Designing a nanobody against alkyl hydroperoxide reductase

The target is an alkyl hydroperoxide reductase from Bacteroidota, possibly a single domain of it. The site is a helix with neighbouring loops and strands, and the binder is a 112-residue nanobody. All structures and binding effects here are computed, not measured.

Target sequence: MRTIKILLALAFFISNIDLNAQSLKIGDKAPELAYNSPKEEVLKLSSLKGKYVIIDFWASWCGPCRRENPNLVKTYNKFKKQKFENGSGLEVYSVSLDRKFSSWLKAMTDDKLFWEYHVSDLKGWQSDGASIYGVRSIPQTFVIDGEGIIVAKNLKGEELNAFLNSKIAK

Starting nanobody: EVQLVESGGGLVQAGGSLRLSCVASGIGANLNPMAWYRQPPGNERDWVATIFFRYAIYADSVKGRFTVSRDNAKNTLYLQMNSLEPEDTATYYCWDILNEIWGQGTLVTVSS

Structure prediction before any mutation:
């Protein structure tokens, strides 16, 4: 009887791990993210319901991320007040894979990431958010609509702008 | 058009304090993001501080002595300057980052 209960517990545990590693697809509901800001306040992704959201996984040590950040800034400023078919306004929800608070904060400033939602658990590649979203390389982005549904993955620069233009309310 | 007007500068002894104000007006005026810069006599403008949403960031030379804040009801950006040193002598400017608009500046002179 003890061996049967242990086997069931292990099977349940293994199944839960596999579900957490599942790849997200367009049309999926975006999993919740709830991590500390630099002010040690928990910022929830779900609090942005009603807006289009770019979920951006990055780090201060990520060269390609740093090179893309100016484009993300331009996109944010262009669309932040825009009305879309399934949402009104655009926000960026930035998840940092930094391990050092100071490097994270300095990069936010240097790259002019002047929006409200910045979070990290400061665990680098052991980030819970990266695990939940199946992020194994950065930069990686997701676009969610006002209902929290994933509508695009890994768009950047002009492709991202063209996508957002196609979603403007008519 | 956005206009920025700084005030609160003056002569102060080393170790003293001043609070600078930057009043924003006009269509499109926004206190988010905003910055303070300073121009020492005979030198280029140096960044002092940036504020956006709940975050404030400072140049190393002023950390712990200067505090940036804002009052959205008064459309006013503030710079509280404590423990002033002769090296803080400069004309101080506020900068509207998105509109790329400078104020006219306010002179701070710190005597030894």

Numbering runs sequentially along each chain, not by an antibody scheme. Mutations are always in the binder, and target residues are marked as such. Each candidate is compared with the parent, the best design so far.

What do F52D and Y55N do in CDR2? F52 rests on target M108 and F114, while Y55 touches target P38, K39, M108 and H118 and hydrogen-bonds to the target's E116 backbone.

Prediction: The candidate is inferior by the score and has no reliable pose. Small polar groups probably cannot replace the surface these rings cover.

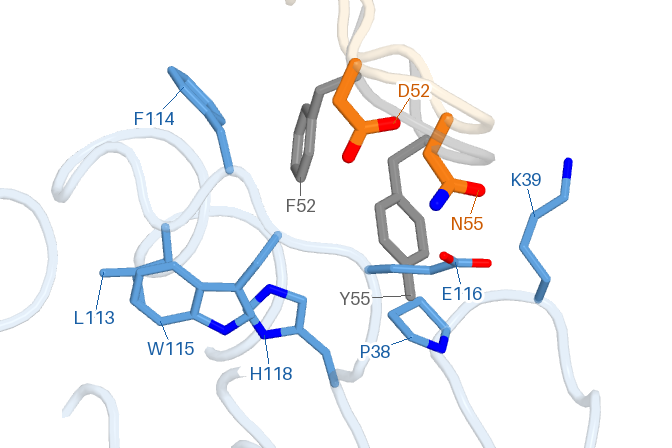
F52D and Y55N, overlaid on the parent's pose near target P38, F114 and E116, with old side chains gray, new ones orange and target residues blue. Throughout, dashed lines are the polar contacts of just the one model drawn; some don't hold up in repeat predictions, and the text doesn't count them.

How do P33N, R54K and I57L fare? P33 in CDR1 touches target F114. In CDR2, R54 forms salt bridges with target E41 and E116, and I57 contacts target T109.

Prediction: The candidate binds more tightly in the model and becomes the parent. N33 still touches target F114, K54 keeps the bridge to target E116, and L57 shifts to target L105. W47 now meets target K106 and T109, and T50 hydrogen-bonds to the latter. Better seating against the helix may explain the gain.

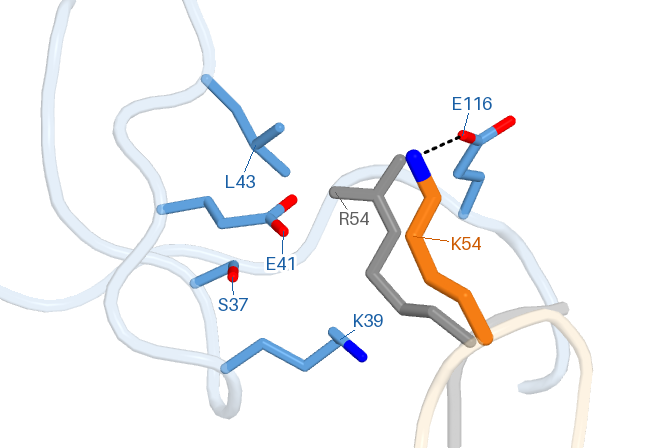
R54K beside target K39, E41 and E116.

What about I97L, L98Q and E100D in CDR3? I97 and L98 lie against target K112 and F114, and E100 pairs with that lysine.

Prediction: Together they are beneficial and are carried forward. L97 touches target T109 and F114, Q98 has no lasting contact, and D100 keeps the salt bridge. Y37 gains target T109 and W95 gains target K112, suggesting a closer fit, though no single mutation can be credited.

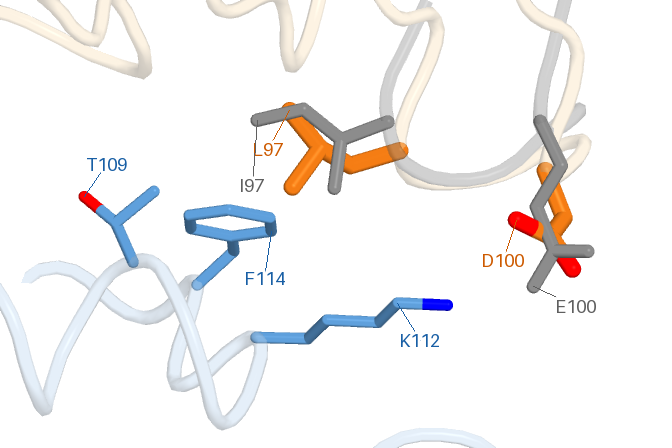
I97L and E100D with target T109, K112 and F114.

What follows from F53W and Y58L in CDR2? F53 lies on target W115 and E116, while Y58 only grazes target L105.

Prediction: The pair is strongly deleterious, leaving no dependable pose. Tryptophan may be too bulky here, but Y58L could also be responsible.

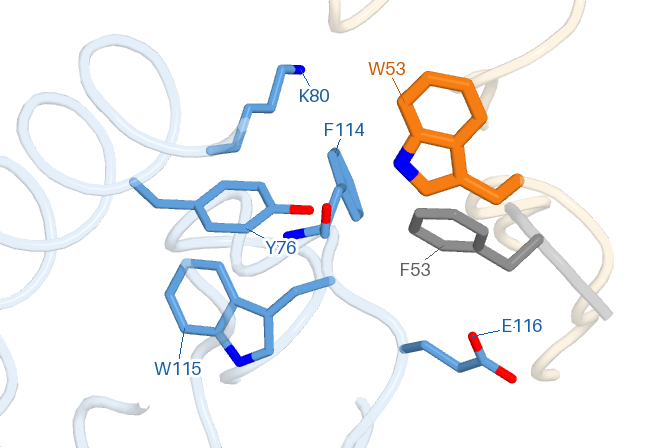
F53W on the parent's pose, near target F114, W115 and E116.

How does the parent respond to N33V, L57I and D100E? The old residues meet target F114, L105 and K112, respectively.

Prediction: This candidate is far inferior by the score and cannot be placed with confidence. I57 and E100 both worked in the starting interface, so N33V or the combination may be at fault.

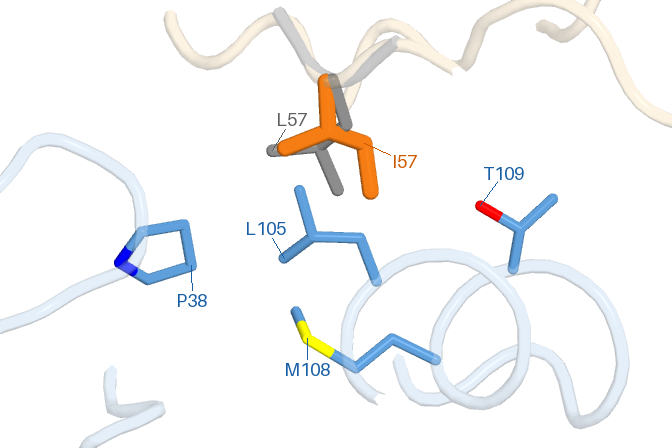
L57I on the parent's pose, near target P38, L105 and T109.

What happens with N33Q and L57N? N33 contacts target F114, and L57 contacts target L105.

Prediction: Binding is expected to be much weaker, and no clear pose emerges. Glutamine may be too long at 33, or asparagine too polar beside the target's leucine.

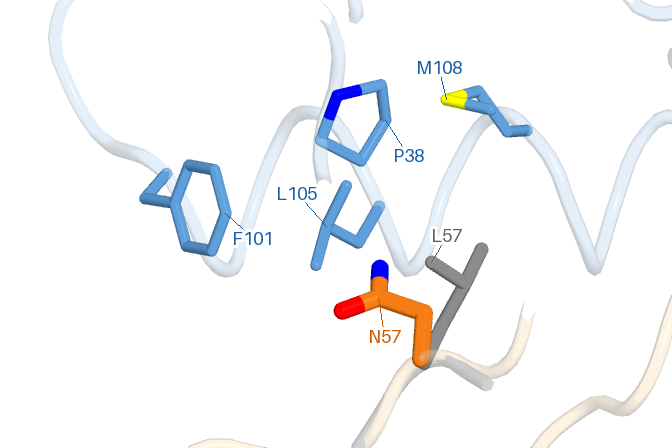
L57N on the parent's pose, beside target P38 and L105.

What does D100T do alone? D100 forms a salt bridge with target K112.

Prediction: It is highly deleterious, with no reliable pose. Threonine has no charge to offer the lysine, so the salt bridge probably matters.

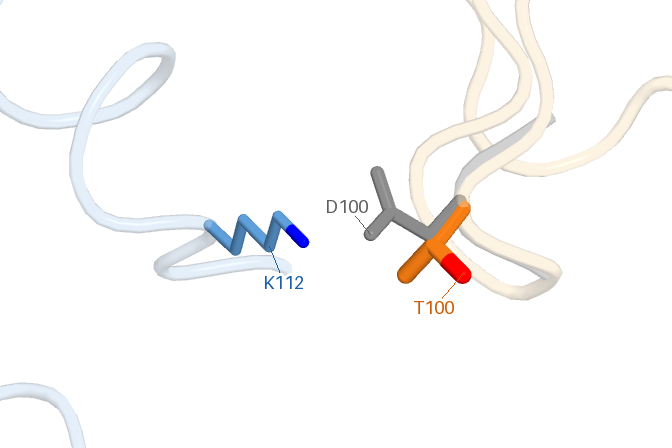
D100T on the parent's pose, with target K112.

How do F53I, Y55W and L57I compare? F53 touches target W115 and E116, and L57 touches target L105. Y55 lies along target S37, P38 and K39 and hydrogen-bonds to the target's E116 backbone.

Prediction: The candidate is inferior by the score. I57 adds target P38, but I53 makes no steady contact, W55 reaches target M108 while lacking the hydrogen bond, and K54 loses a bridge the parent makes to target E41. The missing tyrosine hydroxyl is one plausible cause.

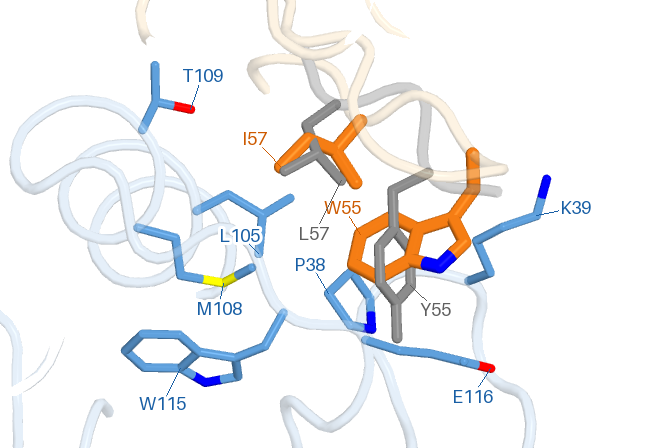
Y55W and L57I among target P38, K39, L105 and E116.

What is the effect of T50S in CDR2? T50 hydrogen-bonds to target T109 and sits against both it and target F114.

Prediction: The candidate binds far more weakly in the model. S50 keeps the hydrogen bond but loses the packing, and Y55 leaves target S37. Threonine's methyl group apparently fills useful space.

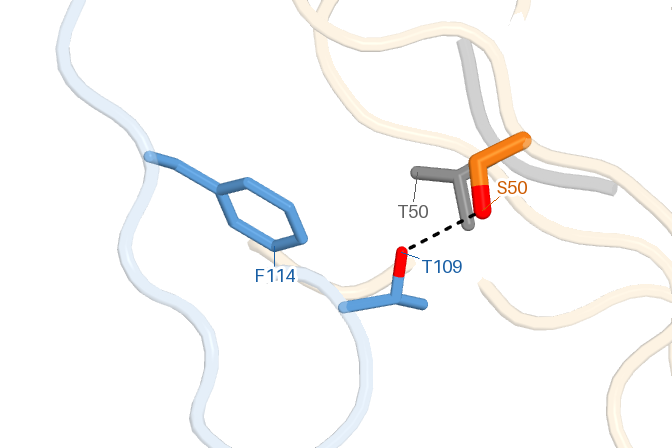
T50S beside target T109 and F114.

Where do F52R, F53V and D100K lead? F52 covers target M108 and F114, F53 meets target W115 and E116, and D100 pairs with target K112.

Prediction: The set is strongly deleterious and gives no trustworthy pose. K100 would likely repel the target's lysine, and R52 would put charge on a nonpolar patch.

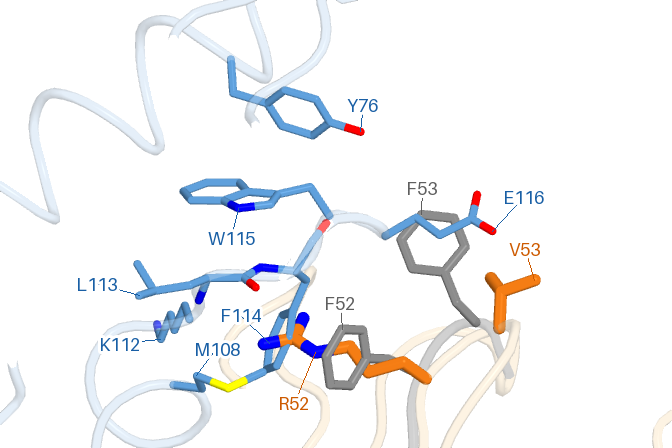
F52R and F53V on the parent's pose, near target M108, F114 and W115.

And F53V with L31V? F53 lies on target W115 and E116, while L31 in CDR1 has no persistent target contact.

Prediction: This candidate is superior by the score and becomes the parent. V53 keeps the same partners, and V31 stays clear. K54 gains packing on target E116 but loses its bridge to target E41. Position 53 evidently needs no ring, though the contacts do not explain the gain.

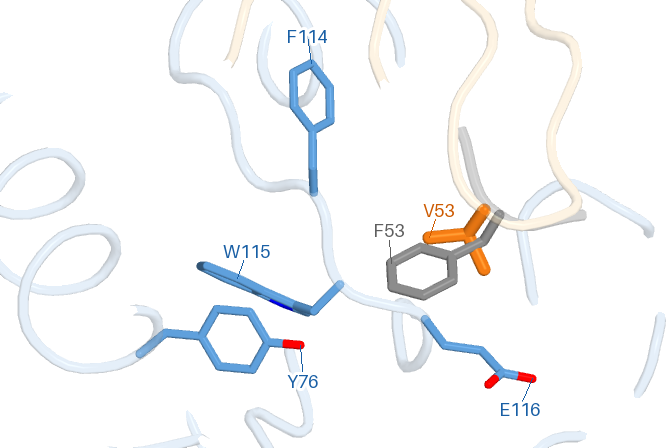
F53V next to target W115 and E116.

What does V53L change? V53 rests against target W115 and E116.

Prediction: The mutation is beneficial and is kept. L53 touches the same residues, and its longer nonpolar side chain may fit them more snugly.

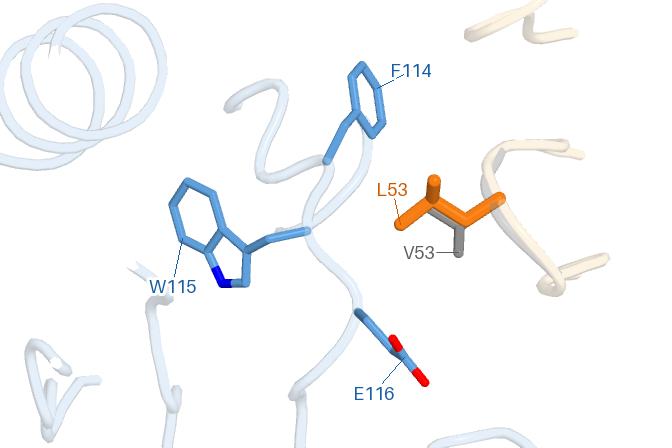
V53L with target F114, W115 and E116.

How does T50H fare? T50 sits against target T109 and hydrogen-bonds to it.

Prediction: Much weaker binding is expected, and the pose becomes uncertain. The ring is probably too large for a space that suits threonine.

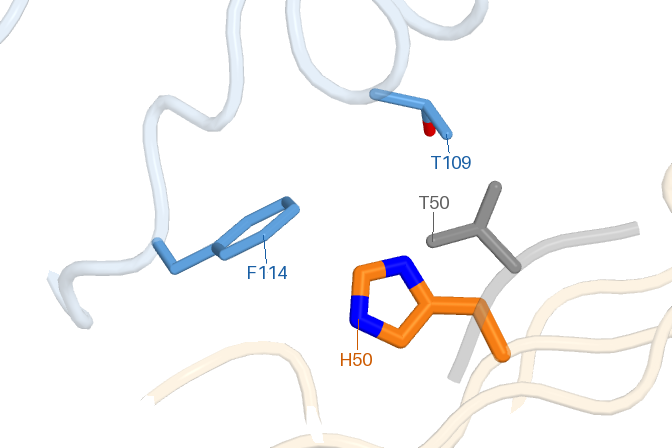
T50H near target T109 and F114.

What comes of F52Y, L53S and L97A? F52 touches target M108 and F114, and L53 touches target W115 and E116. L97 contacts target T109, K112 and F114, with a backbone hydrogen bond to the lysine.

Prediction: The candidate is far inferior by the score. Y52 and A97 retain only target F114, while S53 trades its packing for a hydrogen bond to target E116. That bond seemingly cannot repay the lost nonpolar contact.

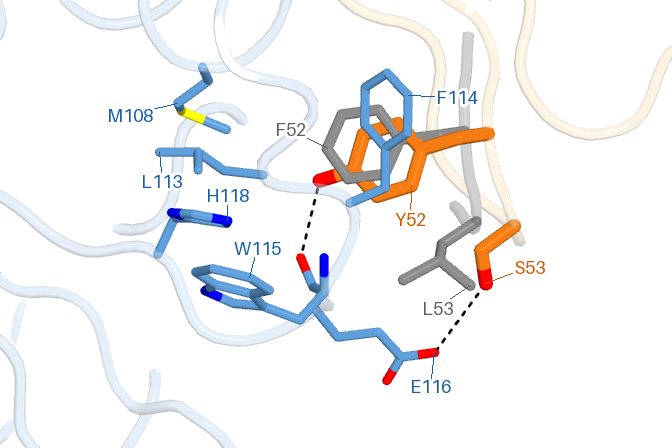
F52Y and L53S near target M108, F114, W115 and E116.

What do K54R and L57R do? K54 touches target K39 and, in this parent, bridges to target E41 and E116. L57 meets target P38 and L105.

Prediction: They are highly deleterious, and no convincing pose is found. R54 made those bridges in the starting design, so the likelier problem is R57's charge against nonpolar neighbours.

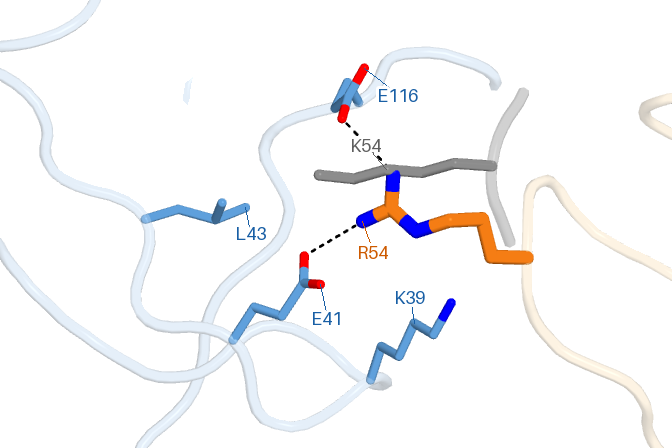
K54R on the parent's pose, beside target K39, E41 and E116.

What about W95L, L97T and D100N in CDR3? All three old residues engage target K112, and L97 also touches target T109 and F114.

Prediction: The candidate binds much more weakly in the model and lacks a settled pose. Losing the charge at 100, as with D100T, may be enough, and the smaller residues at 95 and 97 could add to the cost.

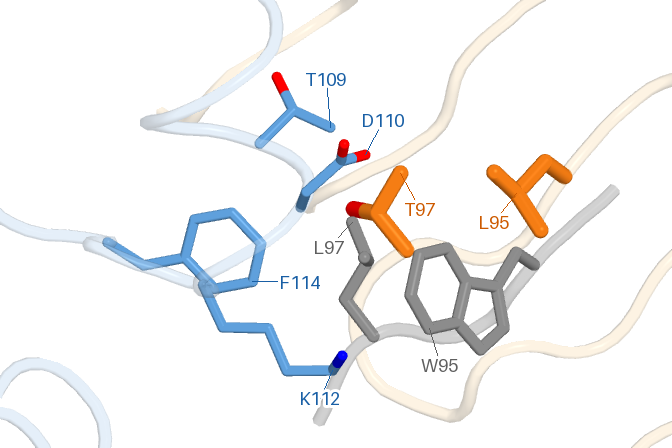
W95L and L97T on the parent's pose, near target T109, K112 and F114.

The best design overall is the V53L candidate, carrying L31V, P33N, F53L, R54K, I57L, I97L, L98Q and E100D relative to the start. It is far superior to the start by the score, and its interface is modelled with confidence.

Final nanobody: EVQLVESGGGLVQAGGSLRLSCVASGIGANVNNMAWYRQPPGNERDWVATIFLKYALYADSVKGRFTVSRDNAKNTLYLQMNSLEPEDTATYYCWDLQNDIWGQGTLVTVSS

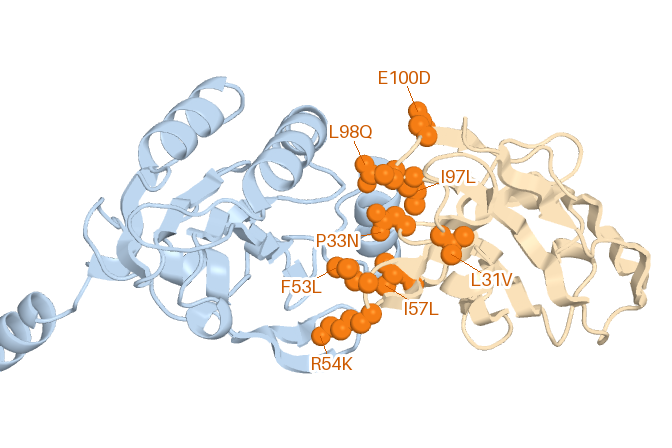
The final complex, with the target pale blue, the binder pale orange and side chains that differ from the start as orange spheres.

The predictions favor nonpolar packing flanked by complementary charges. Single mutations give the clearest evidence: threonine at binder position 50 against target T109, leucine at 53 against target W115 and E116, and an acidic residue at 100 facing target K112.

With less certainty, they favor N33, F52 and L97 around target F114, W95 against target K112, and L57 on target P38 and L105. They also favor a positive residue at 54 near target E41 and E116, and Y55 to bond with the target's E116 backbone. Framework residues Y37, W47 and D60 support the modelled interface along the helix but are untested.

The predictions argue against shrinking or enlarging T50 and against removing or reversing the charge at 100. From combined mutations, they also suggest avoiding polar or charged residues at 52, 53 and 57, and smaller side chains at 55, 95 and 97.